Q: The target is a HIRAN domain-containing protein from Bacillota: MEEKRYFAIVCLNSYFGAKILKPGMNLVLKKEPENEFDAEAIGVYLEPVGKVGYVANSIHTVPRGCCSAGRLYDHFNEQAYGVVRFVLENTAIAEFWEEKPPKSYGQEQELLIIVKSNI

The starting binder is a nanobody, numbered sequentially along its chain: EVQLVESGGGLVQPGGSLRLSCAASGFSISLGPSIGWVRRAPGKGEELVARIVPYYDATYYADSVKGRFTISADISKNTAYLQMNSLRVEDTAVYYCARWEYSEDTNEDTSIWGQGTLVTVSS

Folding the sequences together gives this model.
Amino acid sequence: MEEKRYFAIVCLNSYFGAKILKPGMNLVLKKEPENEFDAEAIGVYLEPVGKVGYVANSIHTVPRGCCSAGRLYDHFNEQAYGVVRFVLENTAIAEFWEEKPPKSYGQEQELLIIVKSNI
Amino acid sequence: EVQLVESGGGLVQPGGSLRLSCAASGFSISLGPSIGWVRRAPGKGEELVARIVPYYDATYYADSVKGRFTISADISKNTAYLQMNSLRVEDTAVYYCARWEYSEDTNEDTSIWGQGTLVTVSS
């Protein structure tokens, strides 16, 4: 049915670390079929920064309740999306979206953001 | 017009220090893109040395320079800096400042590069 899928973002410290991610941020997921370490690799991108990590794909990195990159791989062609939900010390958990998500962080927060953006 | 203007290169002895500067114009370094340095030595490909995302105060360093180089940004001067300490002969290269920006709408990474500045570490 409409069950939500979640994934973990790993390798953050090979880029900018977890501090660059905040709950509600929209992410882009892009396949890396030429990745020499993992043919199912899915890179995680944040506008305007660029790649910030990877979707977890090993038994040691995929948390309970999250999908591995391999389980998500066949749900999209070239790119999919994520919305950051929880940020931890060295990883983050995001909700998987096959289509570009609405700006849900902005919908409920837009009144507060409008006030702040006028500063 | 977007430009990156580099300065601070030169000849230095091993163990010495240099500070590279990258002055940006036509955009604000505080708006979320990353800015940093790539170096190219003779007979070697490009090596990403360091990047900073000033908006998040987030940095990246190559393993070869960790602990010796420090990247920083001065928002008021719209300038990024690379402090290079404990320089070694293998740090000899042309250092290029670059800005990287990812756009979800075009699904493209784009980059803008400075002219390059030569750093020579030699006895």

All structures and effects here are computed predictions, so real binding may differ.

True or false: the binder's D109G variant is predicted to bind less tightly than the starting design.

A: True, it is predicted to bind less tightly. In CDR3, D109 only grazes the target's Y45 and G50, yet with glycine the binder has no reliable placement. Such faint contacts explain little, though glycine may make the loop too flexible. The starting design remains the incumbent.

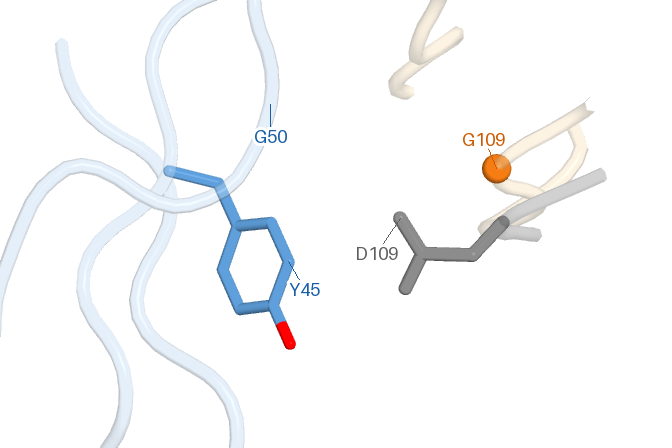
D109G beside target Y45 and G50, with the old side chain gray, the new residue orange and target residues blue. The close-ups each come from a single predicted structure, whose polar contacts are dashed; the discussion ignores those that don't recur across predictions.

Q: Is predicted binding tighter or looser after L31S?

A: Tighter, so this variant becomes the incumbent. Leucine and serine at this CDR1 position both just brush the target's P48, while binder A58 in CDR2 gains packing against target I20. The benefit of the small polar side chain may therefore be indirect, through how the loops settle.

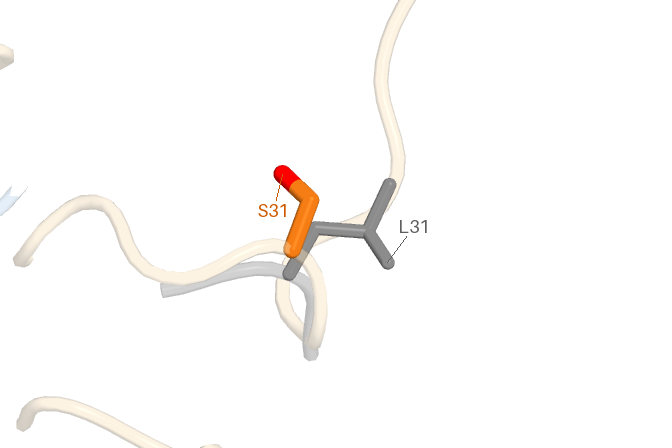
L31S, with no target residue close enough to be drawn.

Q: Up, down or flat: how does Y102K affect modelled binding?

A: Sharply down. In CDR3, Y102 rests against the target's V28, Y45, E47 and G50, and its backbone hydrogen-bonds to that of target P48. With lysine, no convincing bound arrangement emerges. A flexible, charged chain probably cannot replace the ring's broad surface, even with an acidic residue nearby. Tyrosine stays.

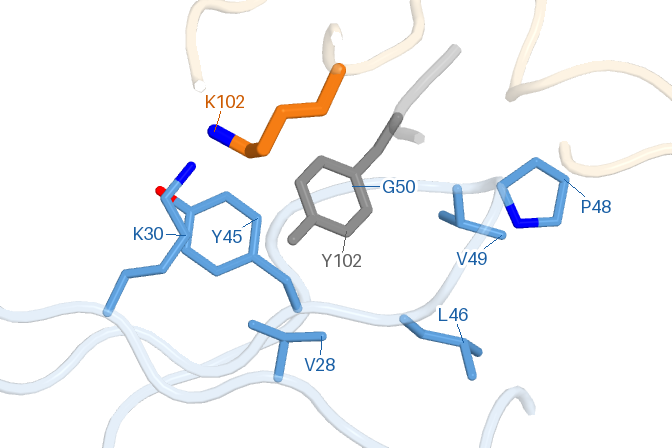
Y102K laid onto the earlier design's pose, near target V28, Y45, P48 and G50.

Q: True or false: the R51W variant is expected to bind less tightly than the incumbent.

A: True, much less tightly, and the swap is dropped. R51 in CDR2 lies against the target's F16, whereas the tryptophan variant cannot be placed with confidence. Pairing two aromatics sounds attractive, but the rigid double ring may not fit where arginine does.

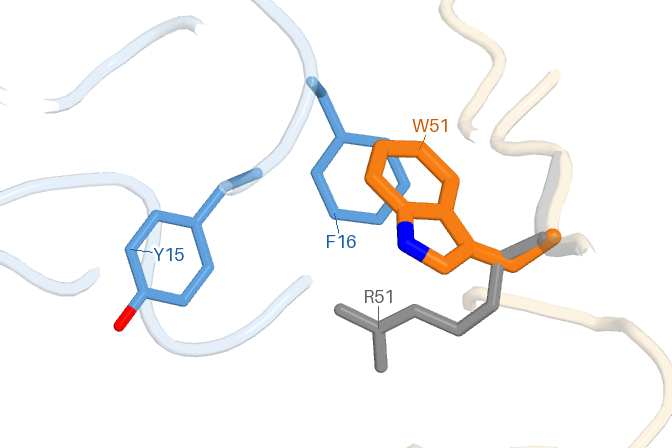
R51W laid onto the earlier design's pose, beside target Y15 and F16.

Q: Tighter or looser in the prediction after Y56L?

A: Far looser, so the incumbent stands. Y56 in CDR2 covers a hydrophobic patch formed by the target's I20, M25, L46 and V49. Leucine leaves the binder's position uncertain. Although hydrophobic, it likely lacks the reach and flat face needed to span that patch.

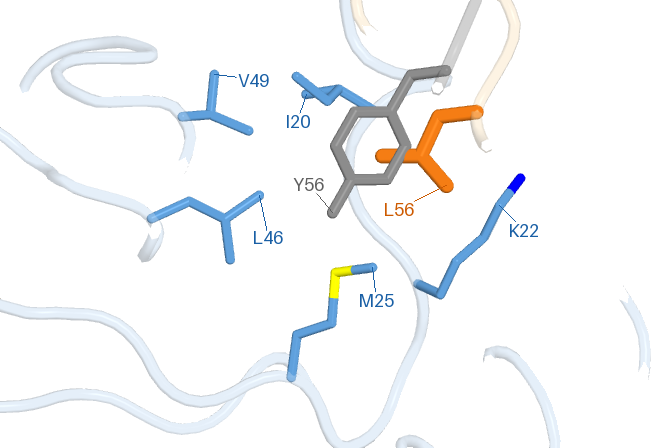
Y56L among target I20, M25, L46 and V49.

Q: Does computed binding go up, down or stay flat with E101I?

A: Down, and glutamate is retained. Either side chain at this CDR3 position makes only marginal contact with target P48. Elsewhere, binder D57 loses its salt bridge to target K19, and binder N107 its hydrogen bond to target Q79. That suggests a shift in how the binder sits.

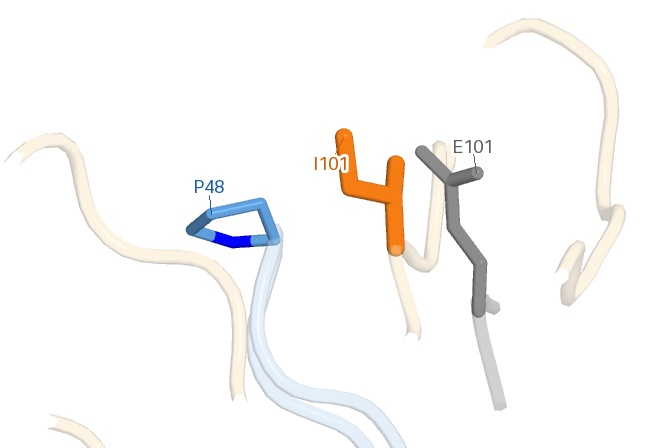
E101I next to target P48.

Q: True or false: R51K weakens predicted binding relative to the incumbent.

A: True, so arginine stays. Lysine keeps both the positive charge and the packing against target F16, so the contacts do not explain the loss. Taken with the tryptophan result, it hints that arginine's combination of a flexible stem and a flat, charged tip suits that ring.

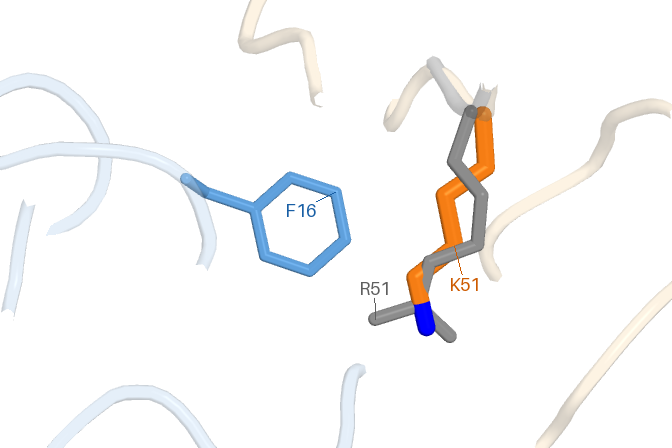
R51K beside target F16.

Q: Should we expect tighter or looser binding after Y102I?

A: Much looser, and the swap is discarded. Tyrosine's fit against target V28, Y45, E47 and G50 gives way to a complex with no dependable geometry. Since both lysine and isoleucine fare badly, this surface seems to call for an aromatic ring.

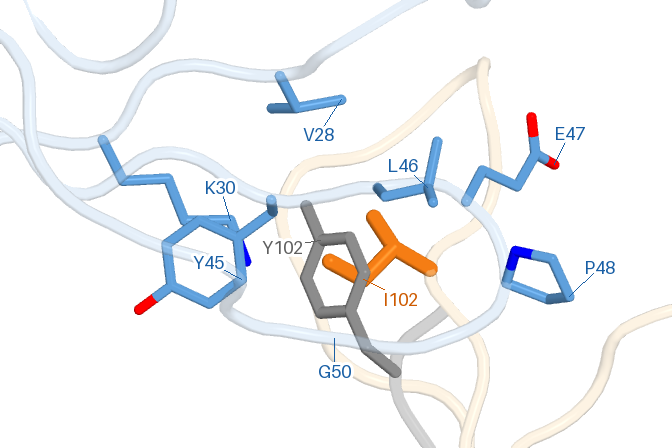
Y102I with target V28, Y45, E47, P48 and G50.

Q: Up, down or flat for predicted binding with N107T?

A: Down, leaving the incumbent unchanged. N107 in CDR3 hydrogen-bonds to the target's K30 and Q79 and leans on that lysine, which threonine scarcely reaches. Binder Y102 and the backbone of binder T106 pick up hydrogen bonds to target K30, but binder E104 loses its backbone hydrogen bond to target E47. The rearrangement apparently does not make up for asparagine's amide.

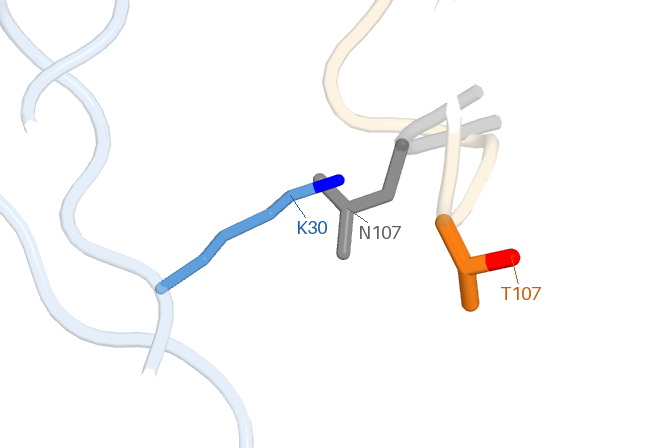
N107T near target K30, with the old binder laid onto the new pose.

Q: True or false: the G32I variant is modelled as binding less tightly than the incumbent.

A: True, by a wide margin, so glycine remains. G32 in CDR1 sits at the very edge of the target's P48 and V49, and with isoleucine no trustworthy docking is found. A branched side chain may crowd this spot or prevent a backbone shape that glycine allows.

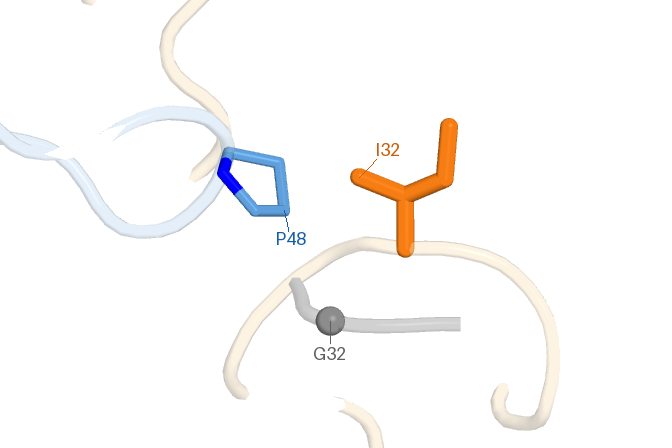
G32I beside target P48.

Q: Is computed binding tighter or looser after W100Q?

A: Far looser, and tryptophan is kept. Binder W100 in CDR3 hardly meets target P48, yet glutamine leaves the complex poorly defined. Direct contact cannot account for so large an effect. The ring may instead support the binder's own loops.

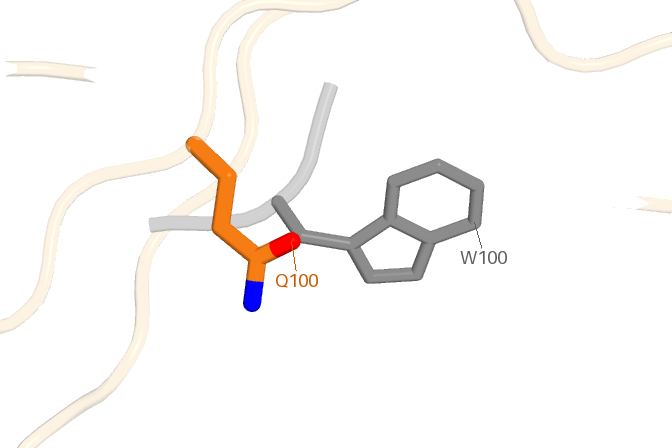
W100Q, with no target residue near enough to be drawn.

Q: Up, down or flat: what is G32W predicted to do to binding?

A: Steeply down, so the incumbent holds. Glycine skims target P48 and V49, while tryptophan finds no consistent contact. Binder P33 gains packing on target P48, but binder Y56 loses target L46 and V49, and binder D57 loses its salt bridge to target K19. As with isoleucine, replacing glycine with bulk seems to upset the wider fit.

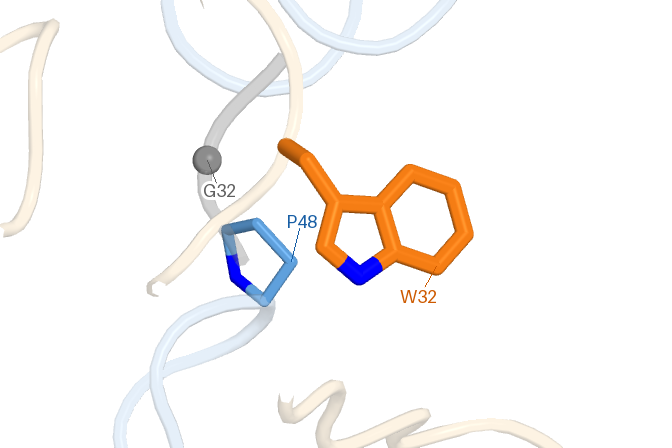
G32W next to target P48.

Q: True or false: the Y102W variant is predicted to bind less tightly than the incumbent.

A: False, it is predicted to bind more tightly, making L31S+Y102W the incumbent. Tryptophan preserves tyrosine's contacts with target V28, Y45, E47 and G50 and the backbone hydrogen bond to target P48, and also reaches target L46. The larger aromatic face plausibly covers this surface better. Meanwhile, binder E101 settles against target P48, binder E104 replaces N107 as the hydrogen-bond partner of target Q79, and binder Y56 lets go of target V49.

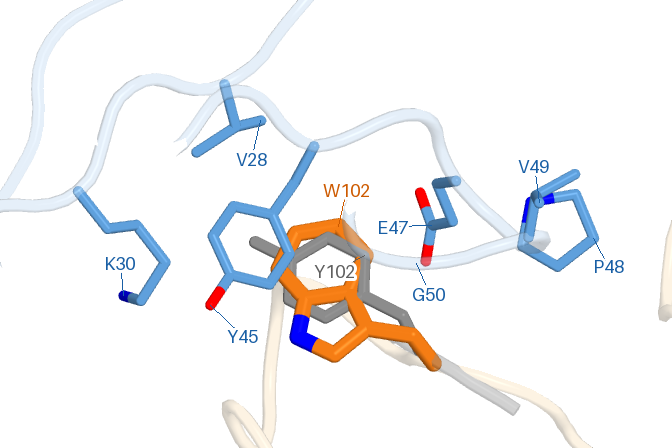
Y102W with target V28, Y45, E47, P48 and G50.

Q: Tighter or looser modelled binding after Y56I?

A: Looser, so tyrosine stays. In this incumbent, Y56 touches the target's I20, M25 and L46, of which isoleucine keeps only I20. Binder E101 also loses its packing on target P48. Together with the leucine step, this suggests that shorter aliphatic chains cannot cover the patch.

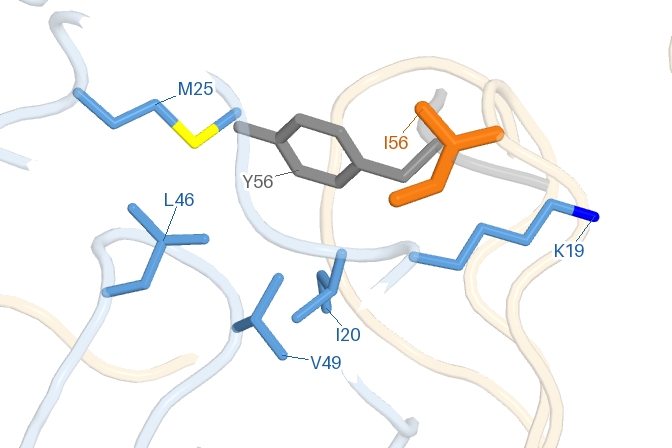
Y56I among target I20, M25, L46 and V49.

Q: Is expected binding up, down or flat with A58V?

A: Down, and alanine is retained. A58 in CDR2 nestles against the target's F16 and I20. Valine keeps those and adds target K19, and binder Y56 regains target V49. However, binder S34 loses target F16, and the salt bridge from binder D57 to target K19 disappears. The extra bulk may displace neighbours whose interactions are worth more.

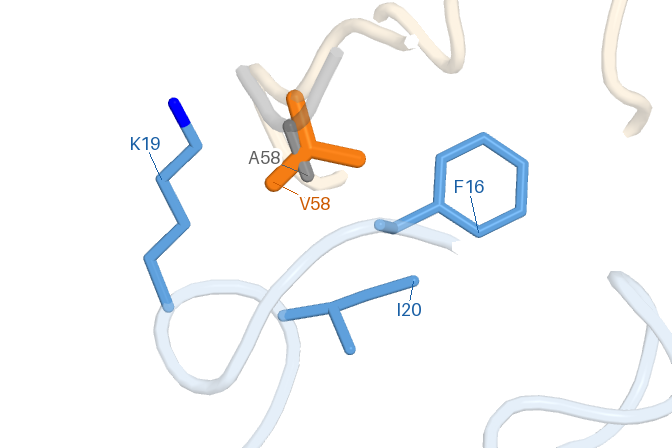
A58V beside target F16, K19 and I20.

Q: True or false: P33V loosens predicted binding compared with the incumbent.

A: False, predicted binding tightens, and the swap joins the incumbent. Proline and valine at this CDR1 position both have only glancing contact with target P48. Binder Y56 recovers target V49 and binder D57 packs against target K19, while binder E101 loses its packing on target P48 and binder N107 its hydrogen bond to target K30. Removing proline's backbone constraint may help CDR2 seat better.

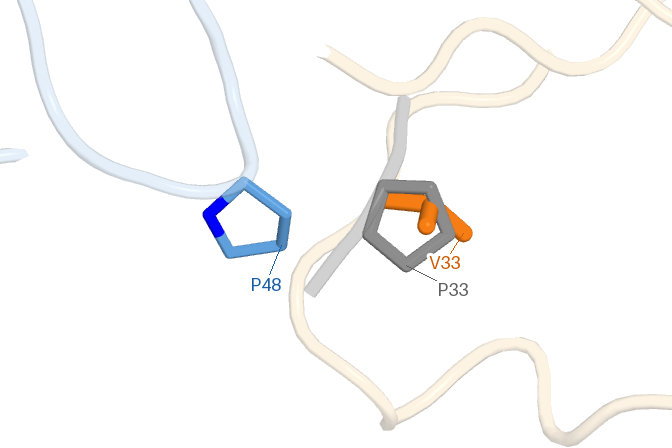
P33V next to target P48.

Q: Up, down or flat: how does E104A affect computed binding?

A: Roughly flat, so the incumbent is kept. E104 in CDR3 contacts target V28, hydrogen-bonds to target Q79 and forms a salt bridge with target K100, but it also sits near the like charge of target E47. Alanine retains only the backbone hydrogen bond to that glutamate. Elsewhere, target F16 gains binder A58 and loses binder S34. Lost attraction and relieved repulsion may about cancel.

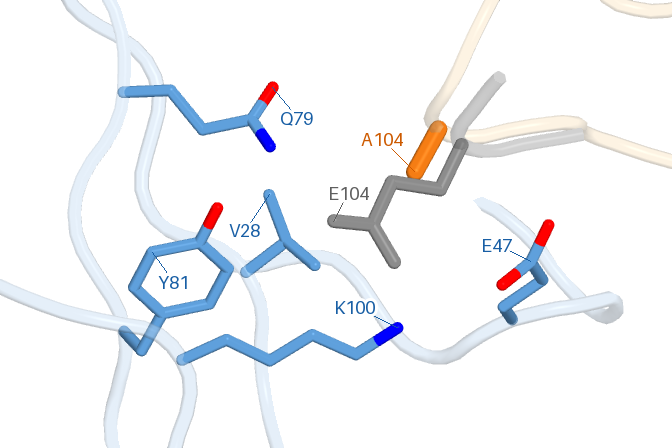
E104A with target V28, E47, Q79 and K100.

Q: Which design comes out best overall?

A: L31S+P33V+Y102W, which is predicted to bind far better than the start, with moderate confidence in its interface. Its sequence is: EVQLVESGGGLVQPGGSLRLSCAASGFSISSGVSIGWVRRAPGKGEELVARIVPYYDATYYADSVKGRFTISADISKNTAYLQMNSLRVEDTAVYYCARWEWSEDTNEDTSIWGQGTLVTVSS

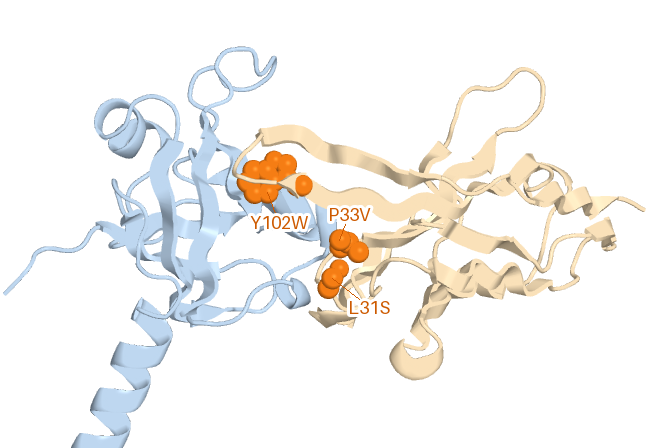
The whole final complex, with the target pale blue, the binder pale orange and the side chains changed by L31S+P33V+Y102W as orange spheres.

Q: What does this target want from a binder?

A: The predictions favor aromatic side chains at binder positions 102 and 56. Tryptophan does best of those tried at 102, spreading over target V28, Y45, L46, E47 and G50 while its backbone bonds to target P48. Tyrosine at 56 spans target I20, M25, L46 and V49.

Around target F16, the modelled interface uses binder S34, R51, V53 and Y60, with arginine preferred at 51. Nearby, binder D57 pairs with target K19, and position 58 does better with alanine than valine. Binder N107 suits target K30 better than threonine does, whereas the side chain of binder E104 appears dispensable.

Binder positions with little direct contact matter too: the predictions favor serine at 31 and valine at 33, with G32, W100, E101 and D109 left intact. They disfavor trading the key rings for aliphatic or charged chains, and adding bulk at 32 or 58, even when it creates a new contact.